Engineer: The target is the Slr0393 protein from Cyanophyceae, with this sequence: MNEDLDNDFQKLYEKYKLARRKFCHDLEKLQRREENIRGYYTPRNVFNRWRDSIEGKKWKQNQYEKQQGKCACFGCAFVAQSPEYLEIDHIKPIATHPELSVNIKNLRLLCPPCNKRKGGR

The starting binder is this nanobody: ELQLVESGGGLVQAGGSLTVSCAASGDTISDYILGWSRQAPGKERELVAEILPGSDADYADTVKGRFTISRDNAKNTLYLQMNSLKPEDTAMYYCAAENPDAEIIIDHWGQGTQVTVSG

The two are predicted to dock like this:
């Protein structure tokens, strides 16, 4: 029996296994990158980036002043000391109106309890 | 300026039904956020139901499944249908409206209509 031949085939087989494993790993990385790219452009993430931008923060300060610091929920007694204590709510939900995700006419400020009661809109 | 007037309150037996109405004048309500709040003696005012422009509505947990808010933009009127009424629903019911496009957002309130549930 030729042990040198068997060893050479085993070395070749191990190289093939490593190459296949690297190829599958690289495909998984590309699929994850595609998912991240798609996630970046969802209406929710477009809104989140706008909210955290200079423009979004200026809007929130202006809206806080328009609401006189009050939660926009009818009958809620909550008055915020600063805009940080209010959360942005979409008047028409993103799920049904993705085109309005950053439209300021579709946005208002609610206190956290009122916003949570309305659910993840 | 928007004016709101509630009507339709009264005395009703527990388990009964009642519709309260809110007539708006001075402006059209189609683009307004509208709502009903209530206040029982010795308690703070609480939101009962809210309806956005269109028909998207939200309710307090205590009234879900029993109360229905609706608007009729042609009649410039907001409604609250109250079914399966309980004594704890006894309160003064207030209609509210808010124009989200205003430069200063002010809640407009009616003077209220009394709902009393006996039994």
């Amino acid at each position: 029996m030729n042990e040198d031949l068997d060893n050479d085939f085993q070395k070749l087989y191990e190289k093939y296994k490593l190459a296949r494993r690297k190829f599958c790993h690289d495909l998984e990385k590309l699929q994850r990158r595609e998912e991240n790219i798609r996630g970046y452009y969802t209406p929710r993430n477009v809104f989140n980036r706008w909210r955290d931008s200079i423009e979004g923060k200026k809007w929130k300060q202006n809206q806080y002043e328009k609401q006189q610091g009050k939660c926009a929920c009818f009958g809620c007694a909550f008055v915020a000391q600063s805009p940080e204590y209010l959360e942005i709510d979409h008047i028409k939900p993103i799920a049904t109106h993705p085109e309005l995700s950053v439209n300021i006419k579709n946005l208002r400020l609610l206190c956290p309890p009122c916003n949570k009661r309305k659910g993840g809109r | 300026e928007l004016q709101l007037v509630e009507s339709g309150g009264g005395l009703v037996q527990a388990g009964g039904s009642l519709t309260v109405s809110c007539a708006a004048s001075g402006d059209t309500i189609s683009d307004y956020i509208l709502g009903w709040s209530r206040q029982a003696p010795g308690k703070e005012r609480e939101l009962v139901a809210e309806i956005l422009p269109g028909s998207d509505a939200d309710y307090a947990d205590t009234v879900k499944g029993r109360f229905t808010i609706s608007r009729d933009n042609a009649k410039n009127t907001l409604y609250l249908q109250m079914n399966s009424l309980k004594p704890e629903d006894t309160a003064m019911y207030y209609c509210a409206a808010e124009n989200p496009d205003a430069e200063i957002i002010i809640d407009h309130w009616g003077q209220g209509t009394q709902v009393t549930v006996s039994g």

Analyst: Every structure and binding outcome here is predicted, and none is measured.

Engineer: The first trial combines G35->V, E50->M and D58->L, numbering sequentially along the chain. How does it fare?

Analyst: It scores below the start, which remains our template. In the template, binder E50 in CDR2 forms a salt bridge with target R108, while G35 and D58 only graze target F74 and K118. The variant has no reliable placement on the target. Losing the charge pair is a plausible cause, but the three mutations can't be separated.

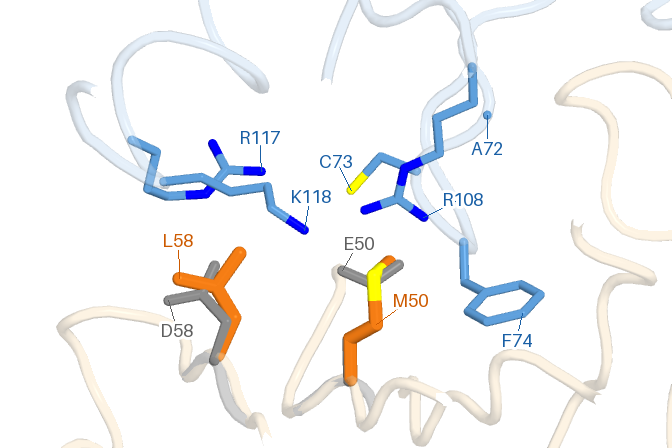
E50->M and D58->L are laid onto the template's pose, with old side chains gray, new ones orange, and target residues, including F74, R108 and K118, blue. Only one of the repeated predictions is pictured each time, with dashes for its possible hydrogen bonds; some don't hold up in repeat predictions, and the text doesn't count them.

Engineer: What about I105->P in CDR3?

Analyst: That is a predicted loss. Binder I105 rests against target K66, and their backbones share a hydrogen bond. With proline, no dependable pose emerges. Proline lacks an amide hydrogen and restricts the backbone, so it may disrupt that pairing.

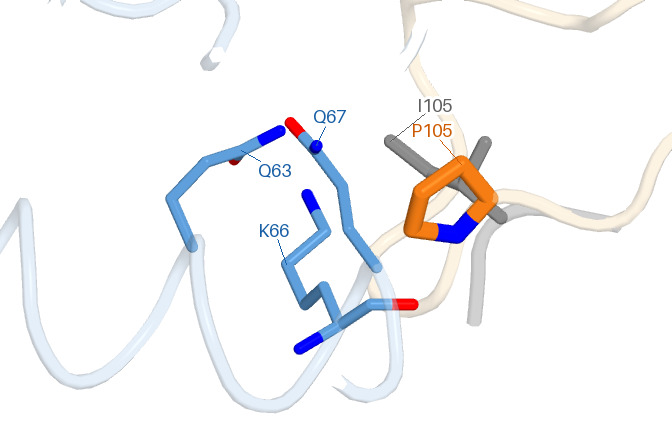
I105->P is overlaid on the template's pose beside target Q63, K66 and Q67.

Engineer: And D107->H, in the same loop?

Analyst: It gives a predicted gain and becomes the template. The aspartate simply lies against target F74. Histidine keeps that contact, adds packing against target A72 and hydrogen-bonds to the A72 backbone. A ring with polar atoms seems to suit this patch, where nonpolar side chains sit beside accessible backbone.

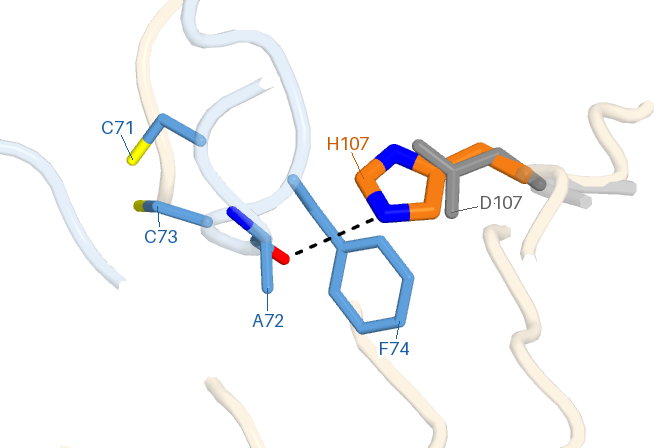
D107->H is shown with target C71, A72, C73 and F74.

Engineer: How do I33->V, L52->G and A96->Y do together?

Analyst: They score far below the template. Binder I33 in CDR1 contacts target F74 and I91, L52 in CDR2 covers target I91 and K92, and A96 in CDR3 meets F74. The variant can't be placed with confidence. Two mutations remove nonpolar surface, while tyrosine may crowd F74, and any of them could be responsible.

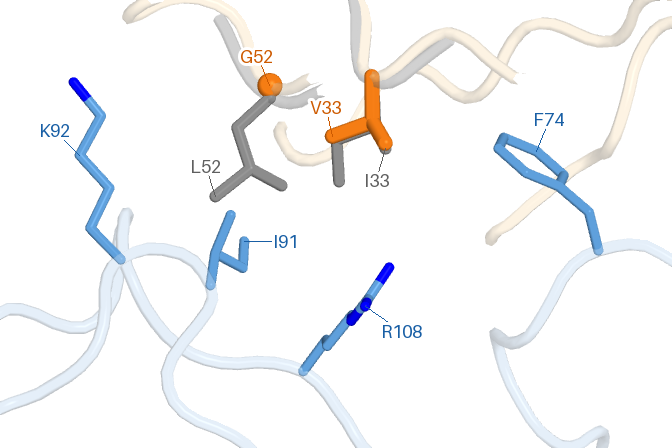
I33->V and L52->G are mapped onto the template's pose near target F74, I91, K92 and R108.

Engineer: What does I105->H do?

Analyst: The result is a predicted loss. Histidine retains the backbone pairing with target K66 and the contact with Q67, but gives up isoleucine's packing on K66 and its backbone hydrogen bond to target Q68. Binder A102 also loses its backbone bond to K66. A salt bridge appears between binder D58 and target R117, apparently too little to offset a looser CDR3.

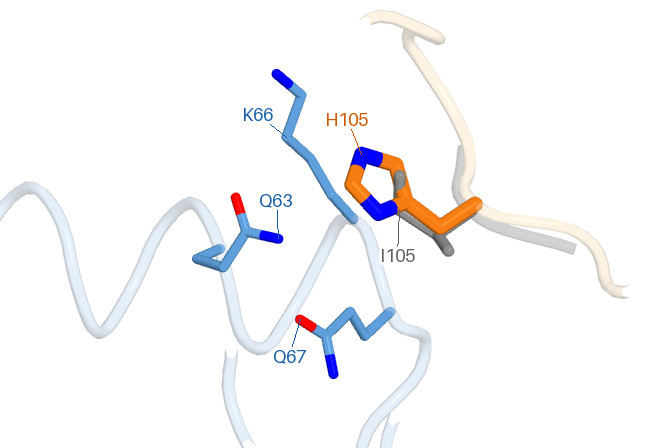
I105->H appears alongside target Q63, K66 and Q67.

Engineer: How about G54->D in CDR2?

Analyst: This scores above the template and is carried forward. Glycine has no consistent target contact, whereas aspartate forms a salt bridge with target K92. The likely benefit is an added charge pair at a position with no contact to sacrifice.

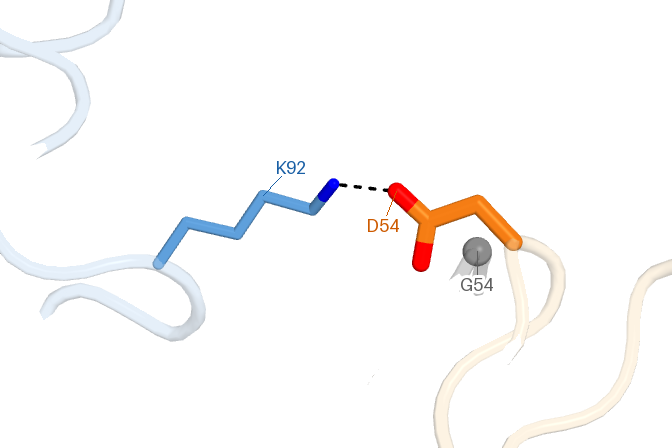
G54->D is shown with target K92.

Engineer: What happens with E50->R?

Analyst: It brings a predicted loss. The glutamate's salt bridge with target R108 gives way to a positive charge near target R108 and K118, and repulsion probably explains the drop. Binder S37 also loses its hydrogen bond to the backbone of target F74. The arginine does bond to the backbone of target I91, and binder D56 now meets target K92, but these don't seem to compensate.

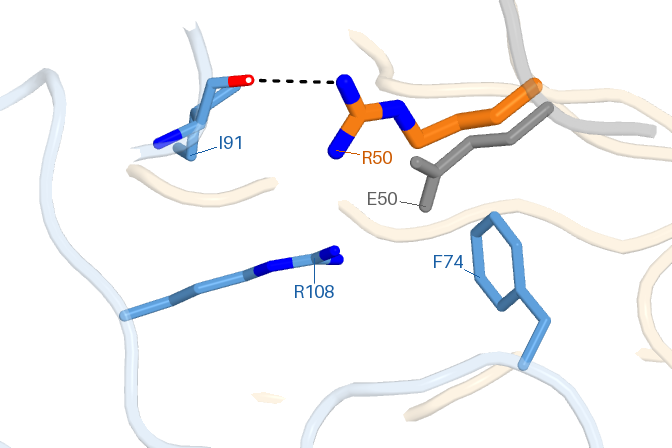
E50->R is drawn with target F74, I91 and R108.

Engineer: What is the call on I33->F, P100->Q and I105->T?

Analyst: A large predicted loss, with no trustworthy pose. In the template, binder I33 sits against target F74, P100 brushes target K66, and I105 engages target K66 through Q68. Phenylalanine might be too bulky and threonine too small and polar, but this trial isolates none of the mutations.

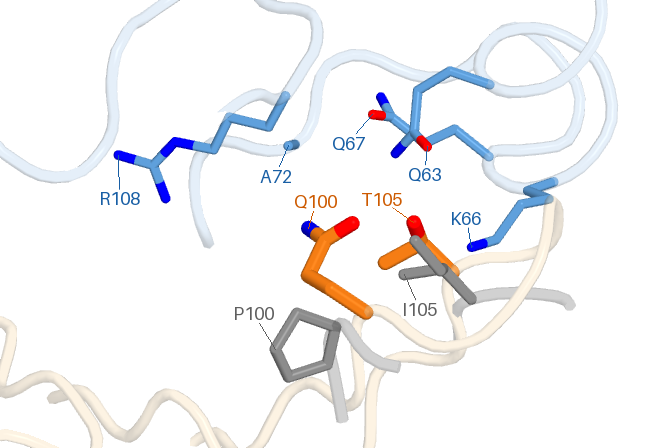
I105->T and P100->Q are laid onto the template's pose with target Q63, K66, Q67, A72 and R108.

Engineer: And I105->L by itself?

Analyst: It scores far below the template. Leucine keeps the backbone bond with target K66 and contacts target Q67 and A72, but the K66 packing and the bond to Q68 disappear. Binder I104 comes off Q68, and binder D101 loses a salt bridge with target K105, although binder I33 picks up target I91. Leucine and isoleucine are the same size, so where the side chain branches may matter for seating this loop.

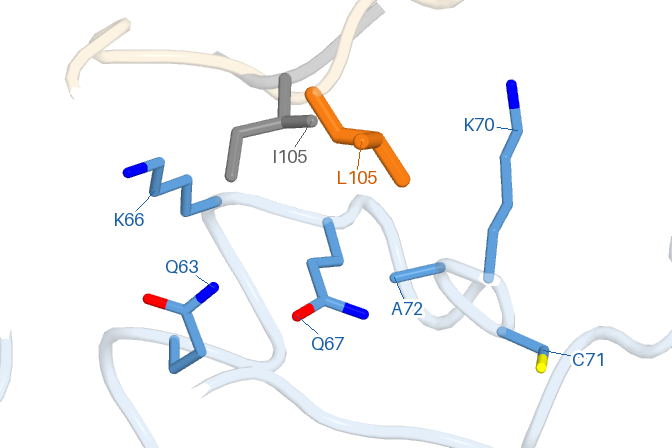
I105->L is shown among target residues including K66, Q67 and A72.

Engineer: How does E98->M in CDR3 compare?

Analyst: It scores about level, so the template keeps glutamate. Both side chains lie against target F74, which suggests that this contact doesn't need a negative charge. The bridge from binder D101 to target K105 vanishes here too, so its loss alone is unlikely to explain the I105->L result.

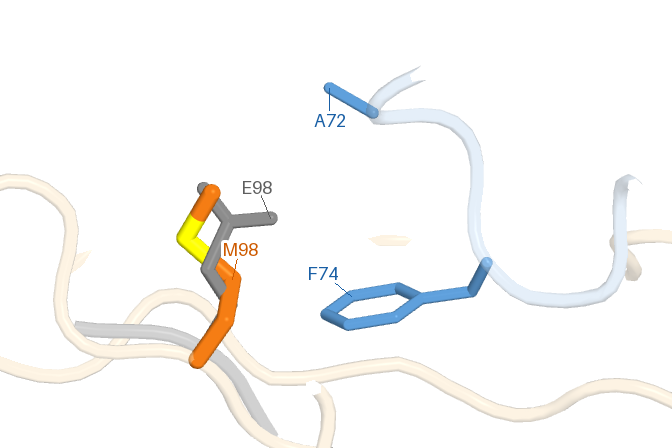
E98->M appears with target A72 and F74.

Engineer: What about H107->Y?

Analyst: That is a large predicted loss. Tyrosine still covers target A72 and F74, but lacks histidine's hydrogen bond to the A72 backbone. Elsewhere, binder E50 gains contact with F74, and binder D101 loses its bridge to target K105. In this template, the missing hydrogen bond or the larger ring may be the cost.

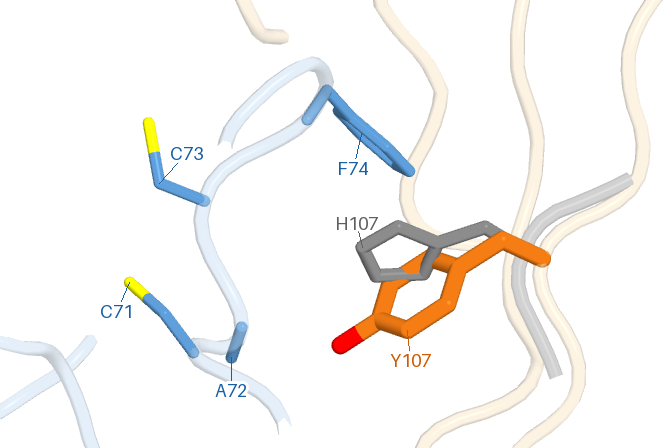
H107->Y is drawn beside target C71, A72, C73 and F74.

Engineer: And H107->F?

Analyst: It also falls far below the template. Phenylalanine keeps the packing against target A72 and F74, but its side chain cannot make histidine's hydrogen bond. Since both replacements lose ground in this setting, tyrosine's hydroxyl is probably not the main problem.

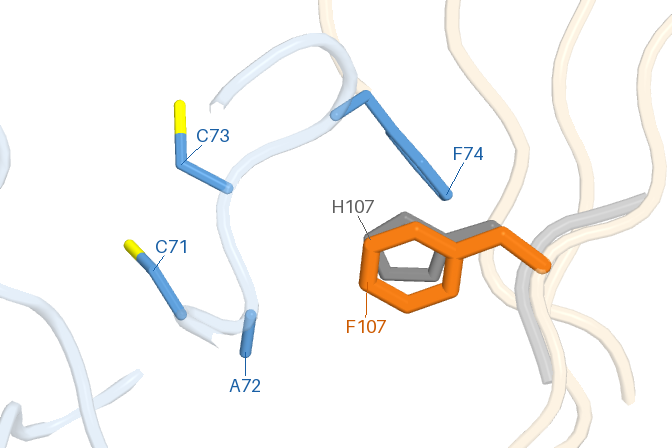
H107->F is shown with target C71, A72, C73 and F74.

Engineer: How do D58->T, I104->T and H107->S fare?

Analyst: Together they give a large predicted loss. Binder position 58 trades a glancing contact with target K118 for one with I91, and threonine at 104 still meets target Q68. Serine at 107 has no stable target contact, giving up histidine's hold on A72 and F74, though binder E50 gains contact with F74. Serine is the likeliest cause, but it isn't tested alone.

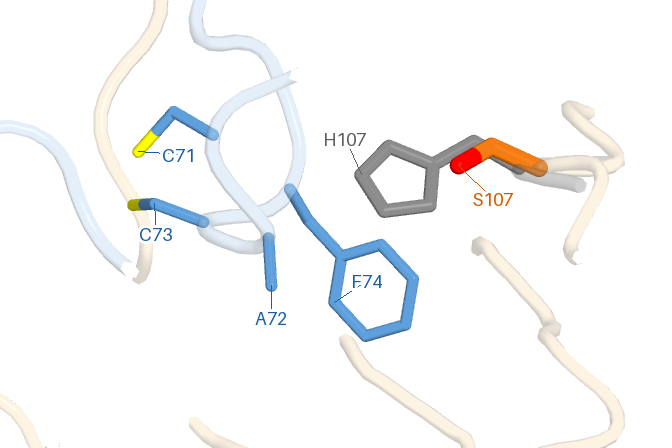
H107->S appears next to target C71, A72, C73 and F74.

Engineer: What comes of E98->Y, E103->P and H107->F, all in CDR3?

Analyst: The combination scores above the template and replaces it. Binder Y98 keeps the contact with target F74 and adds a hydrogen bond to target R108. Binder F107 lacks histidine's bond but spreads across target K70, A72 and F74. Proline at 103, like the glutamate, only skims target K66. Binder P100 gains a backbone hydrogen bond to K66, and E50 gains contact with F74.

Since H107->F alone is a large predicted loss, its effect evidently depends on the accompanying mutations. Tyrosine may improve the enclosure of F74, or proline may stiffen the loop in a useful shape, but neither can be credited separately.

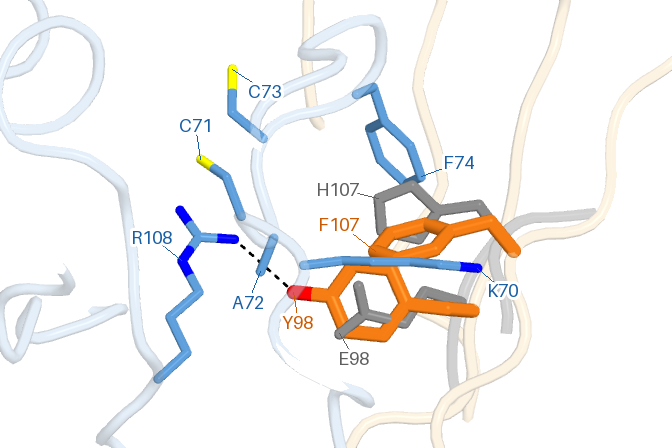
H107->F and E98->Y are shown with target residues including K70, A72, F74 and R108.

Engineer: How about D54->N, A97->F and F107->E?

Analyst: They score far below the new template, and the pose is uncertain. Asparagine removes the charge that pairs with target K92. Phenylalanine adds bulk where binder A97 scarcely reaches target F74. Glutamate puts a charge in place of the ring covering target K70, A72 and F74. Each could plausibly contribute.

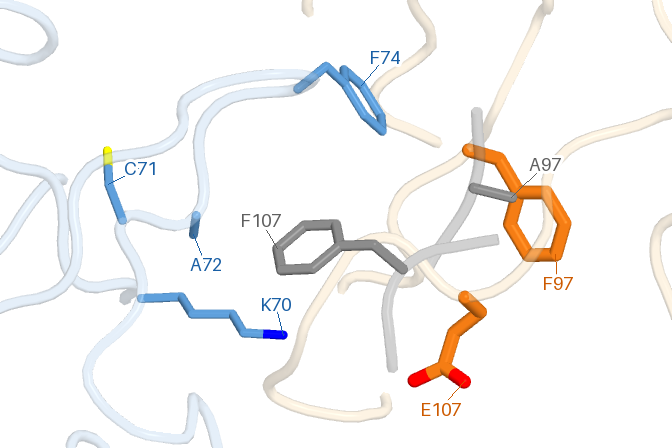
F107->E and A97->F are overlaid on the template's pose near target K70, C71, A72 and F74.

Engineer: And Y98->R?

Analyst: The predicted loss is large, so the template stands. Binder Y98 rests on target F74 and hydrogen-bonds to target R108, while the arginine variant finds no convincing pose. Glutamate, methionine and tyrosine are all accommodated at this position, which points to the positive charge near R108 as the likely problem.

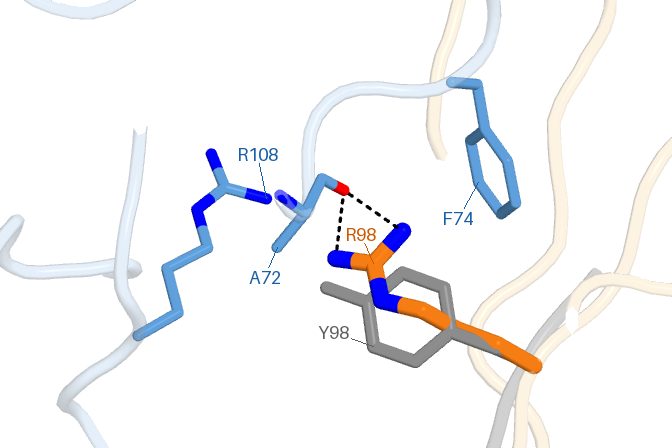
Y98->R is mapped onto the template's pose with target A72, F74 and R108.

Engineer: Which design ranks best overall?

Analyst: The one carrying G54->D, E98->Y, E103->P and D107->F relative to the start. It scores far above the start, with a confidently predicted interface. Its sequence is: ELQLVESGGGLVQAGGSLTVSCAASGDTISDYILGWSRQAPGKERELVAEILPDSDADYADTVKGRFTISRDNAKNTLYLQMNSLKPEDTAMYYCAAYNPDAPIIIFHWGQGTQVTVSG

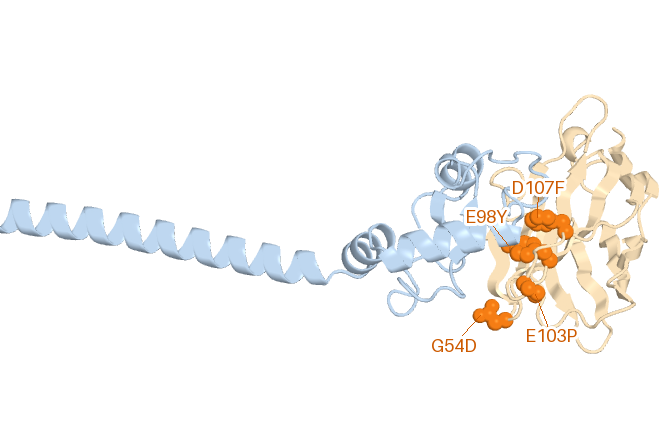
The whole final complex shows the target in pale blue and the binder in pale orange, with side chains that differ from the start as orange spheres.

Engineer: So what does this target want from a binder?

Analyst: The predictions favor a largely nonpolar enclosure for target F74, built from binder I33, A96, Y98 and F107 with framework residues L47 and W109, while S37 bonds to the F74 backbone. Position 107 does best with a ring, and which ring depends on context: histidine alongside E98 and E103, with phenylalanine favored only in the company of Y98 and P103.

They also favor acidic side chains facing the target's basic ones. Binder E50 pairs with target R108 and D54 with K92, and in the best design D58 pairs with R121. Nearby, binder L52 covers target I91 and K92. Along target K66 through Q68, CDR3 supplies backbone hydrogen bonds from P100, A102 and I105, plus packing from I104 and I105.

The changes to avoid, by these predictions, are positive charge at binder 50 or 98 and replacing I105, even with leucine. Resizing the nonpolar residues around target F74 and I91, or putting a small or acidic residue at 107, also looks unfavorable, although that evidence comes mostly from combined mutations.